Client: The target is a helix-turn-helix type 11 domain-containing protein from Alphaproteobacteria: MPYDRSAAISERHETLLELIESGGRSAAALAEAVGVSQPTINRDLSYLRKKGHAIKARRLPVGWAYELDGSKRSRSTAAGKRA

The starting nanobody is: EVQLVESGGGLVQPGGSLRLSCAASGFTISSYSMSWVRQAPGKGLEWIGRIVRRGSTFYNPSLKSLVTISRDNSKNTLYLQMNSLRAEDTATYYCARFNPSLLSYGFNRLAGIDYWGQGTTVTVSS

Structure prediction before any mutation:
Amino acid sequence: MPYDRSAAISERHETLLELIESGGRSAAALAEAVGVSQPTINRDLSYLRKKGHAIKARRLPVGWAYELDGSKRSRSTAAGKRA
Amino acid sequence: EVQLVESGGGLVQPGGSLRLSCAASGFTISSYSMSWVRQAPGKGLEWIGRIVRRGSTFYNPSLKSLVTISRDNSKNTLYLQMNSLRAEDTATYYCARFNPSLLSYGFNRLAGIDYWGQGTTVTVSS
Repeated sequence: MPYDRSAAISERHETLLELIESGGRSAAALAEAVGVSQPTINRDLSYLRKKGHAIKARRLPVGWAYELDGSKRSRSTAAGKRA
Repeated sequence: EVQLVESGGGLVQPGGSLRLSCAASGFTISSYSMSWVRQAPGKGLEWIGRIVRRGSTFYNPSLKSLVTISRDNSKNTLYLQMNSLRAEDTATYYCARFNPSLLSYGFNRLAGIDYWGQGTTVTVSS
């Protein structure tokens, strides 16, 4: 049984999420960093989106790069609001 | 400044158990994936396992039934529980921090590490 492959796939998915959170990488760059094919990355991205991760693509000069749609608590308190 | 300080090593008899600690300072431990790695005398580095930011754990398959990685965020500390120790588990044990910004080519469980602890030594001997 390919038990080790299943755990390896799960670990790859977590690594992918961390790479995507750091931003700035295309599908090709993600594939290189993880050491898998680009079709594998595309399947991983589809799977992770289906699981509810807010993965979005952003246009760059050399193509699309993936990032997490950060729920910016950047101003979680909206400190400037007097509101 | 980032620091990782391992502790809890020592002499243990075969079949015994030991819990190692890695105290982190200069960063929040739950904000990074963290690994345990060991090096037996005269051998290369052997990855033991990883706890990712979301809390999931992944282990070297040959060690999976013998080790457990956990963390205590209130103490900013990573742990490695080891059971059923044997002589071949004699090694220096290191904790390590993964920085995804450093990963450029090929997944390697030891790639992307930006900080290592100094290590704590475990000797398994009768």

Where do they meet?

Consultant: On a largely helical, acidic surface. The binder's CDR2 lies along target E11, E14, E18 and E21, while CDR3 reaches target E11, T15, L19 and E32 to V34. All structures and binding effects here are computed, not measured.

Client: What does V52A/G106Q do to the binder?

Consultant: It is predicted to leave binding about unchanged. In CDR2, alanine still rests against target E14, as valine does. In CDR3, glutamine only grazes the target, losing glycine's backbone hydrogen bond to E32. The starting design remains the template, the best so far, on which each variant is built.

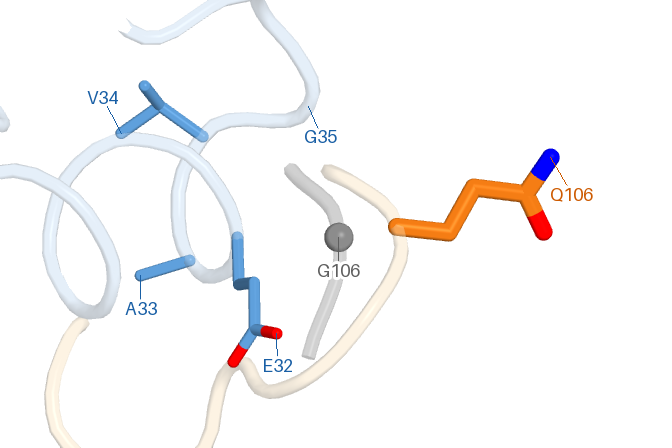
G106Q beside target E32 to G35, with the old side chain gray, the new one orange and target residues blue. In every panel, a dashed line is a polar contact in that particular model; the text follows the consensus of the predictions, so the two can differ.

Client: What about L103N/G106E, both in CDR3?

Consultant: That variant is expected to be a weaker binder. The template's L103 lies against target L19 and A33, and G106 bonds to the backbone of target E32. No reliable pose emerges, but losing a hydrophobic contact or adding an acid beside another could be responsible.

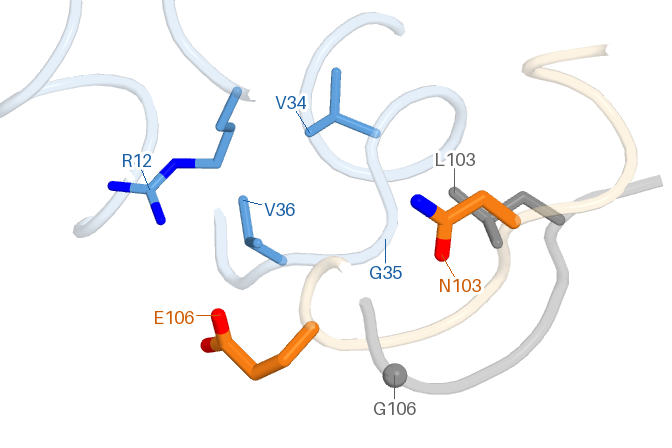
L103N/G106E with target R12, V34, G35 and V36, the old binder overlaid on the new pose.

Client: And R54E in CDR2?

Consultant: The mutation is predicted to diminish binding. Arginine lies against target E14 and forms a salt bridge with it. The variant's placement is uncertain, though glutamate would plausibly turn that attraction into repulsion.

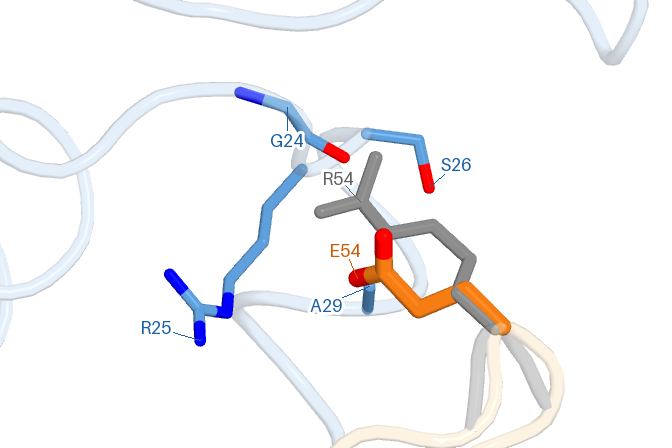
R54E with target G24, R25, S26 and A29, the old binder overlaid on the new pose.

Client: How does R50G, in the same loop, fare?

Consultant: A weaker binder is expected. R50 forms a salt bridge with target E11. There is no dependable new pose, but glycine has no side chain to supply that charge.

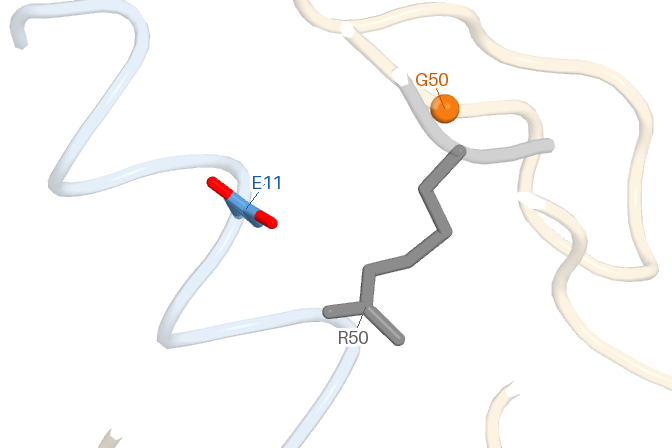
R50G beside target E11.

Client: What happens with R109E in CDR3?

Consultant: It is predicted to diminish binding. R109 also pairs with target E11, so like charges presumably clash, although the new geometry is unresolved.

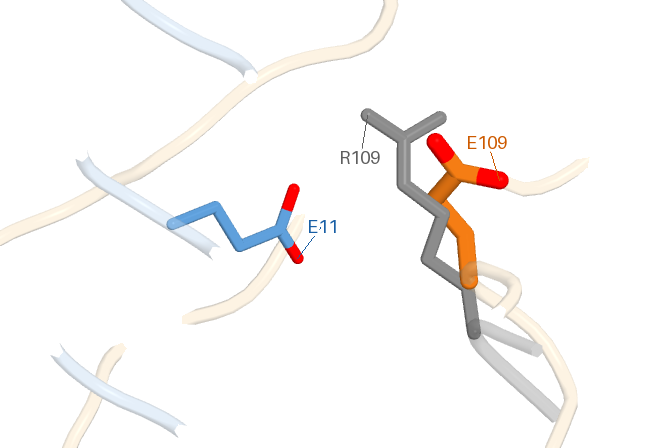
R109E beside target E11.

Client: And V52H/R53K in CDR2?

Consultant: This is expected to be a weaker binder. In the template, V52 touches target E14, while R53 touches target E18 and forms a salt bridge with E21. Histidine adds bulk and lysine keeps the charge with different geometry, but without a trustworthy pose neither can be singled out.

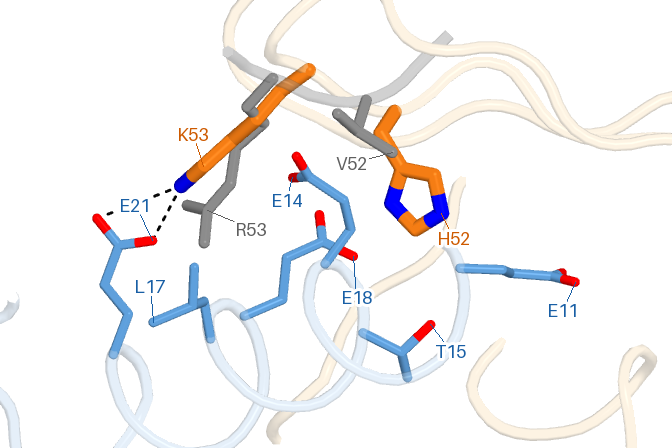
V52H/R53K among target E11, E14, E18 and E21.

Client: What about V52K/P100N, spanning CDR2 and CDR3?

Consultant: Together they are predicted to diminish binding. They replace compact side chains, valine against target E14 and proline against target E18 and L19. Lysine may fit poorly despite its charge, or losing proline may loosen the loop; the new arrangement is unclear.

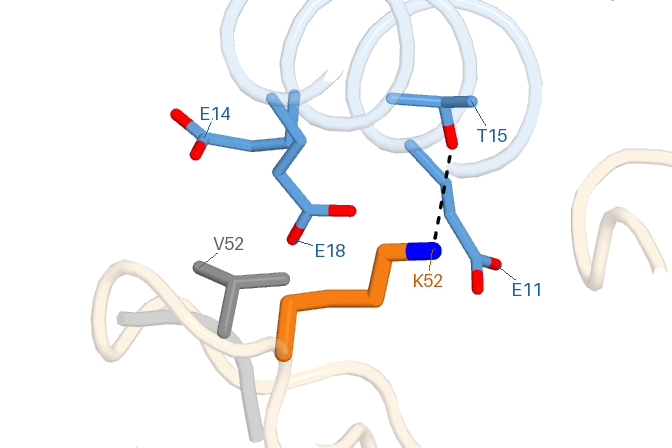
V52K among target E11, E14, T15 and E18.

Client: And S104F/R109Y in CDR3?

Consultant: The pair is expected to give a weaker binder. S104 only brushes target E32 and A33, whereas R109 has a salt bridge to target E11 that tyrosine cannot reproduce. With no settled pose, the added bulk is also a suspect.

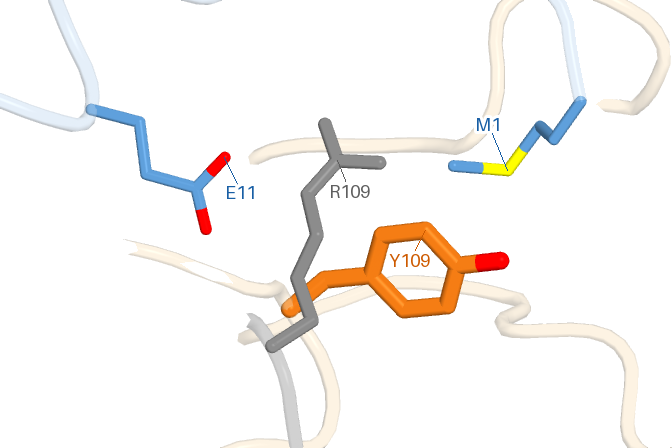
R109Y with target M1 and E11.

Client: What does Y105G/R109H do in that loop?

Consultant: It is predicted to boost binding greatly, and becomes the template. Where tyrosine leans on target E32, glycine hydrogen-bonds to it through the main chain. Histidine replaces the salt bridge to target E11 with a hydrogen bond. Elsewhere, binder R54 gains contact with target L17, while binder L103 leaves target L19. Glycine may let the loop settle closer, but the two mutations share the credit.

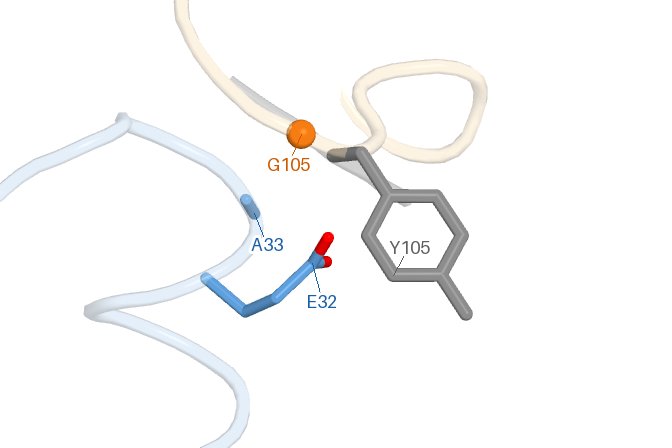
Y105G beside target E32 and A33.

Client: How about V52N/L103I, in CDR2 and CDR3?

Consultant: That is expected to be a much weaker binder. The template's V52 touches target E14, and its L103 touches target A33. Added polarity or altered branching might spoil those fits, but no credible pose explains so large a drop.

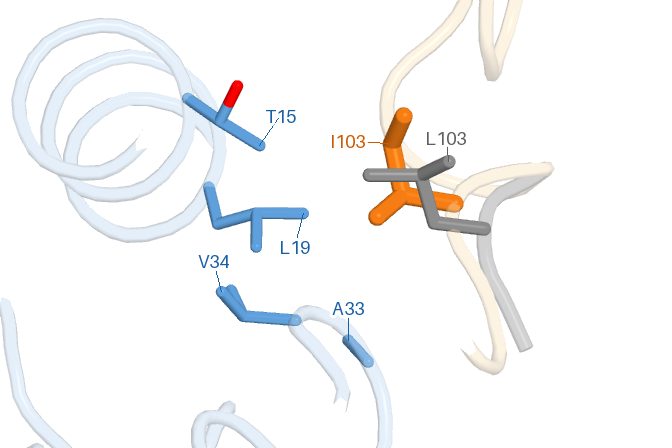
L103I among target T15, L19, A33 and V34.

Client: And F107I in CDR3?

Consultant: This variant is expected to be a stronger binder, and is carried forward as the template. Isoleucine keeps phenylalanine's packing against target E11 and V34 and adds R12 and T15, suggesting that a smaller, branched hydrophobe fits better. Binder R50 also gains a hydrogen bond to target T15 and a salt bridge to target E18, which loses its bond to binder S33.

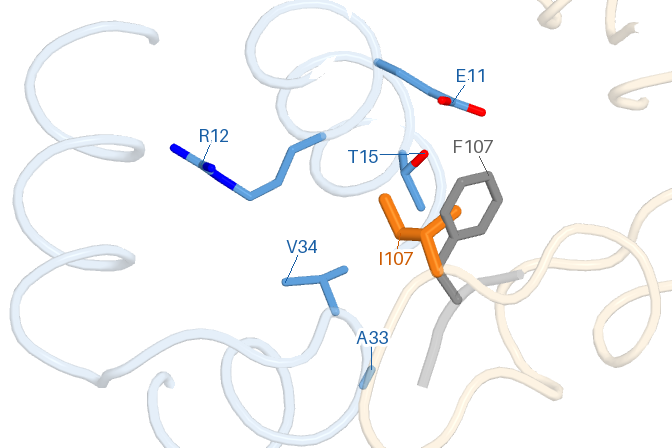
F107I among target E11, R12, T15, A33 and V34.

Client: What about G105N/G106D next door?

Consultant: It is predicted to diminish binding sharply. N105 keeps the backbone pairing with target E32, but D106 loses glycine's bond to target A33, and binder S104 no longer bonds to target E32. Side chains may distort this close approach, and aspartate adds negative charge to an acidic neighbourhood.

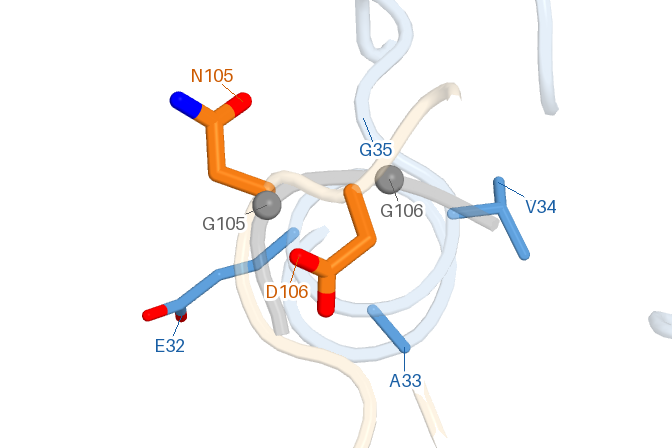
G105N/G106D beside target E32 to G35.

Client: And R53T/H109R, across CDR2 and CDR3?

Consultant: A weaker binder is expected. Threonine hydrogen-bonds to target E18 but gives up the salt bridge to target E21. Arginine restores the bridge to target E11, while binder R50 loses its own to target E18. Either mutation could account for the decline.

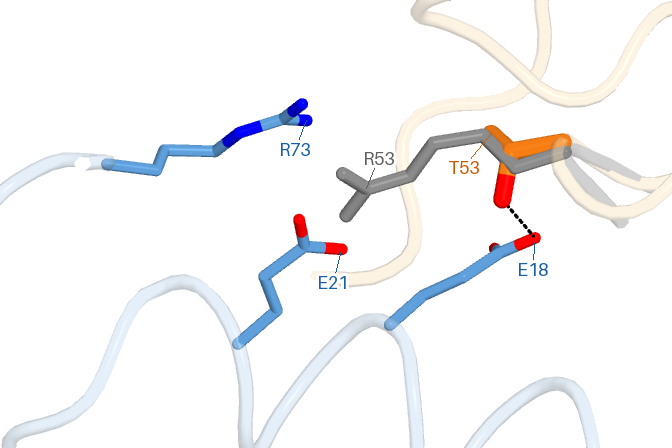
R53T with target E18, E21 and R73.

Client: What does F58L do in CDR2?

Consultant: It is predicted to diminish binding greatly. Phenylalanine spans target S10, E11 and E14, whereas leucine reaches only the glutamates. The pose shifts, and binder R50 loses its salt bridge to target E11. The broad ring probably helps hold the loop in register.

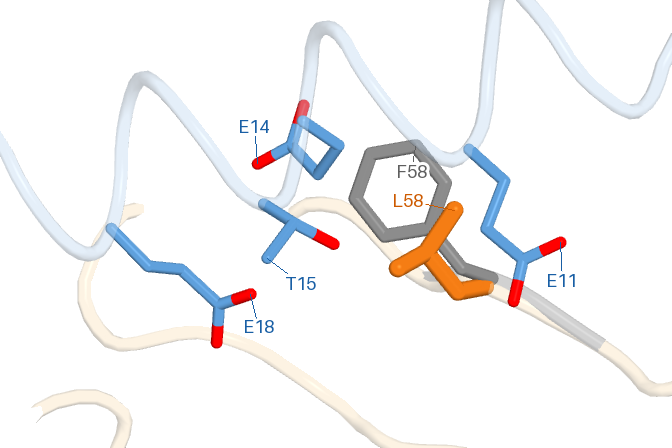
F58L with target E11, E14, T15 and E18, the old binder overlaid on the new pose.

Client: And G106L in CDR3?

Consultant: This is expected to be a much weaker binder. Glycine bonds to the backbone of target A33; leucine makes no lasting contact, and binder S104 and G105 each lose a hydrogen bond to target E32. Since glutamine is tolerated alongside V52A in the starting design, the need for glycine may belong to the remodelled loop.

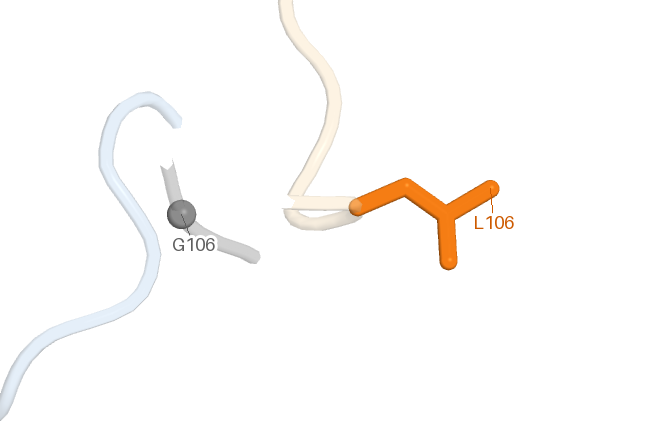
G106L, with the old binder overlaid on the new pose.

Client: How does P100N/S104I fare in that loop?

Consultant: The combination is predicted to diminish binding steeply. It removes the proline resting on target E18 and L19, and the serine that hydrogen-bonds to target E32. Either loss could matter, and the variant cannot be placed reliably.

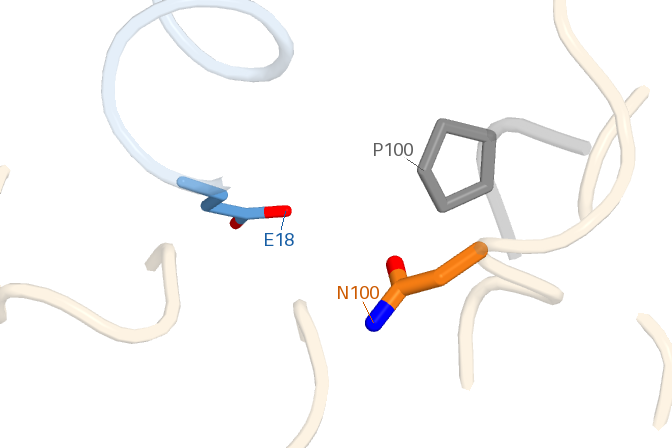
P100N with target E18, the old binder overlaid on the new pose.

Client: What about R53T/L110I, in CDR2 and CDR3?

Consultant: It is predicted to boost binding, and becomes the template. T53 loses the salt bridge to target E21 but keeps packing and a backbone hydrogen bond with target E18. Neither residue at 110 touches the target consistently, while binder Y32 gains contact with target R75. These contacts do not clearly explain the gain. Still, it hints that H109R is the liability in R53T/H109R.

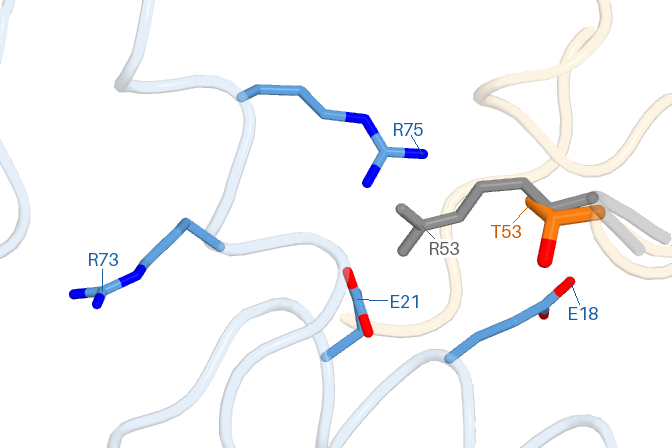
R53T with target E18, E21, R73 and R75.

Client: And V52T/L103E, in the same two loops?

Consultant: That is expected to be a much weaker binder. Threonine trades valine's packing on target E14 for a hydrogen bond, while glutamate only skims target A33, where leucine sits snugly. The pose shifts, separating binder I107 from target R12 and binder P100 from target E18. An acid near target E32 may be to blame, though it is not tested alone.

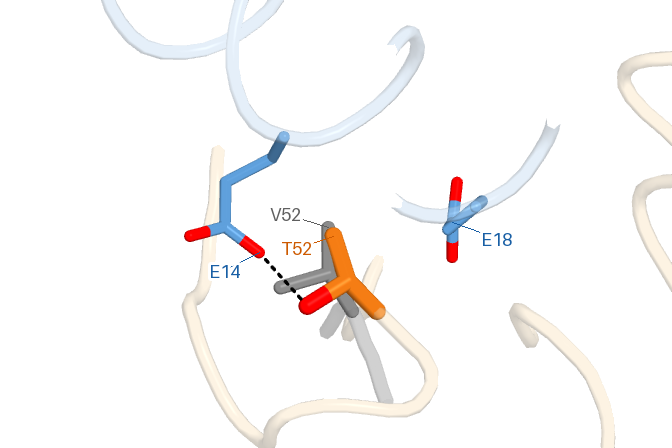
V52T beside target E14 and E18.

Client: Which design comes out best overall?

Consultant: The one carrying R53T/Y105G/F107I/R109H/L110I. It is expected to be a much stronger binder than the start, with moderate confidence in its modelled interface. Its sequence is: EVQLVESGGGLVQPGGSLRLSCAASGFTISSYSMSWVRQAPGKGLEWIGRIVTRGSTFYNPSLKSLVTISRDNSKNTLYLQMNSLRAEDTATYYCARFNPSLLSGGINHIAGIDYWGQGTTVTVSS

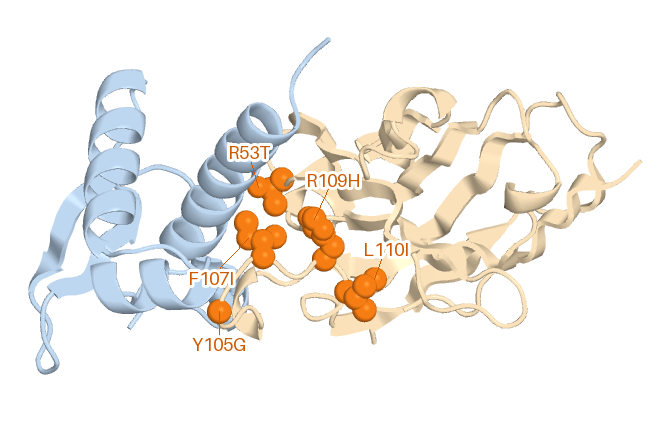
The final complex, target pale blue and binder pale orange, with side chains that differ from the start as orange spheres.

Client: So what does this target want from a binder?

Consultant: In CDR2, the predictions favor arginines at 50 and 54 facing target E11, E14 and E18, an aromatic ring at 58 and a small nonpolar residue at 52. Positive charge is not needed everywhere, since T53 and H109 serve in the best combination.

In CDR3, they favor proline at 100, leucine at 103 and isoleucine at 107 for packing, with serine at 104 and glycines at 105 and 106 hydrogen-bonding to target E32 and A33. Several of these preferences rest on paired mutations. They argue against adding acids opposite the target's glutamates, shrinking F58, or crowding the glycine pair with side chains.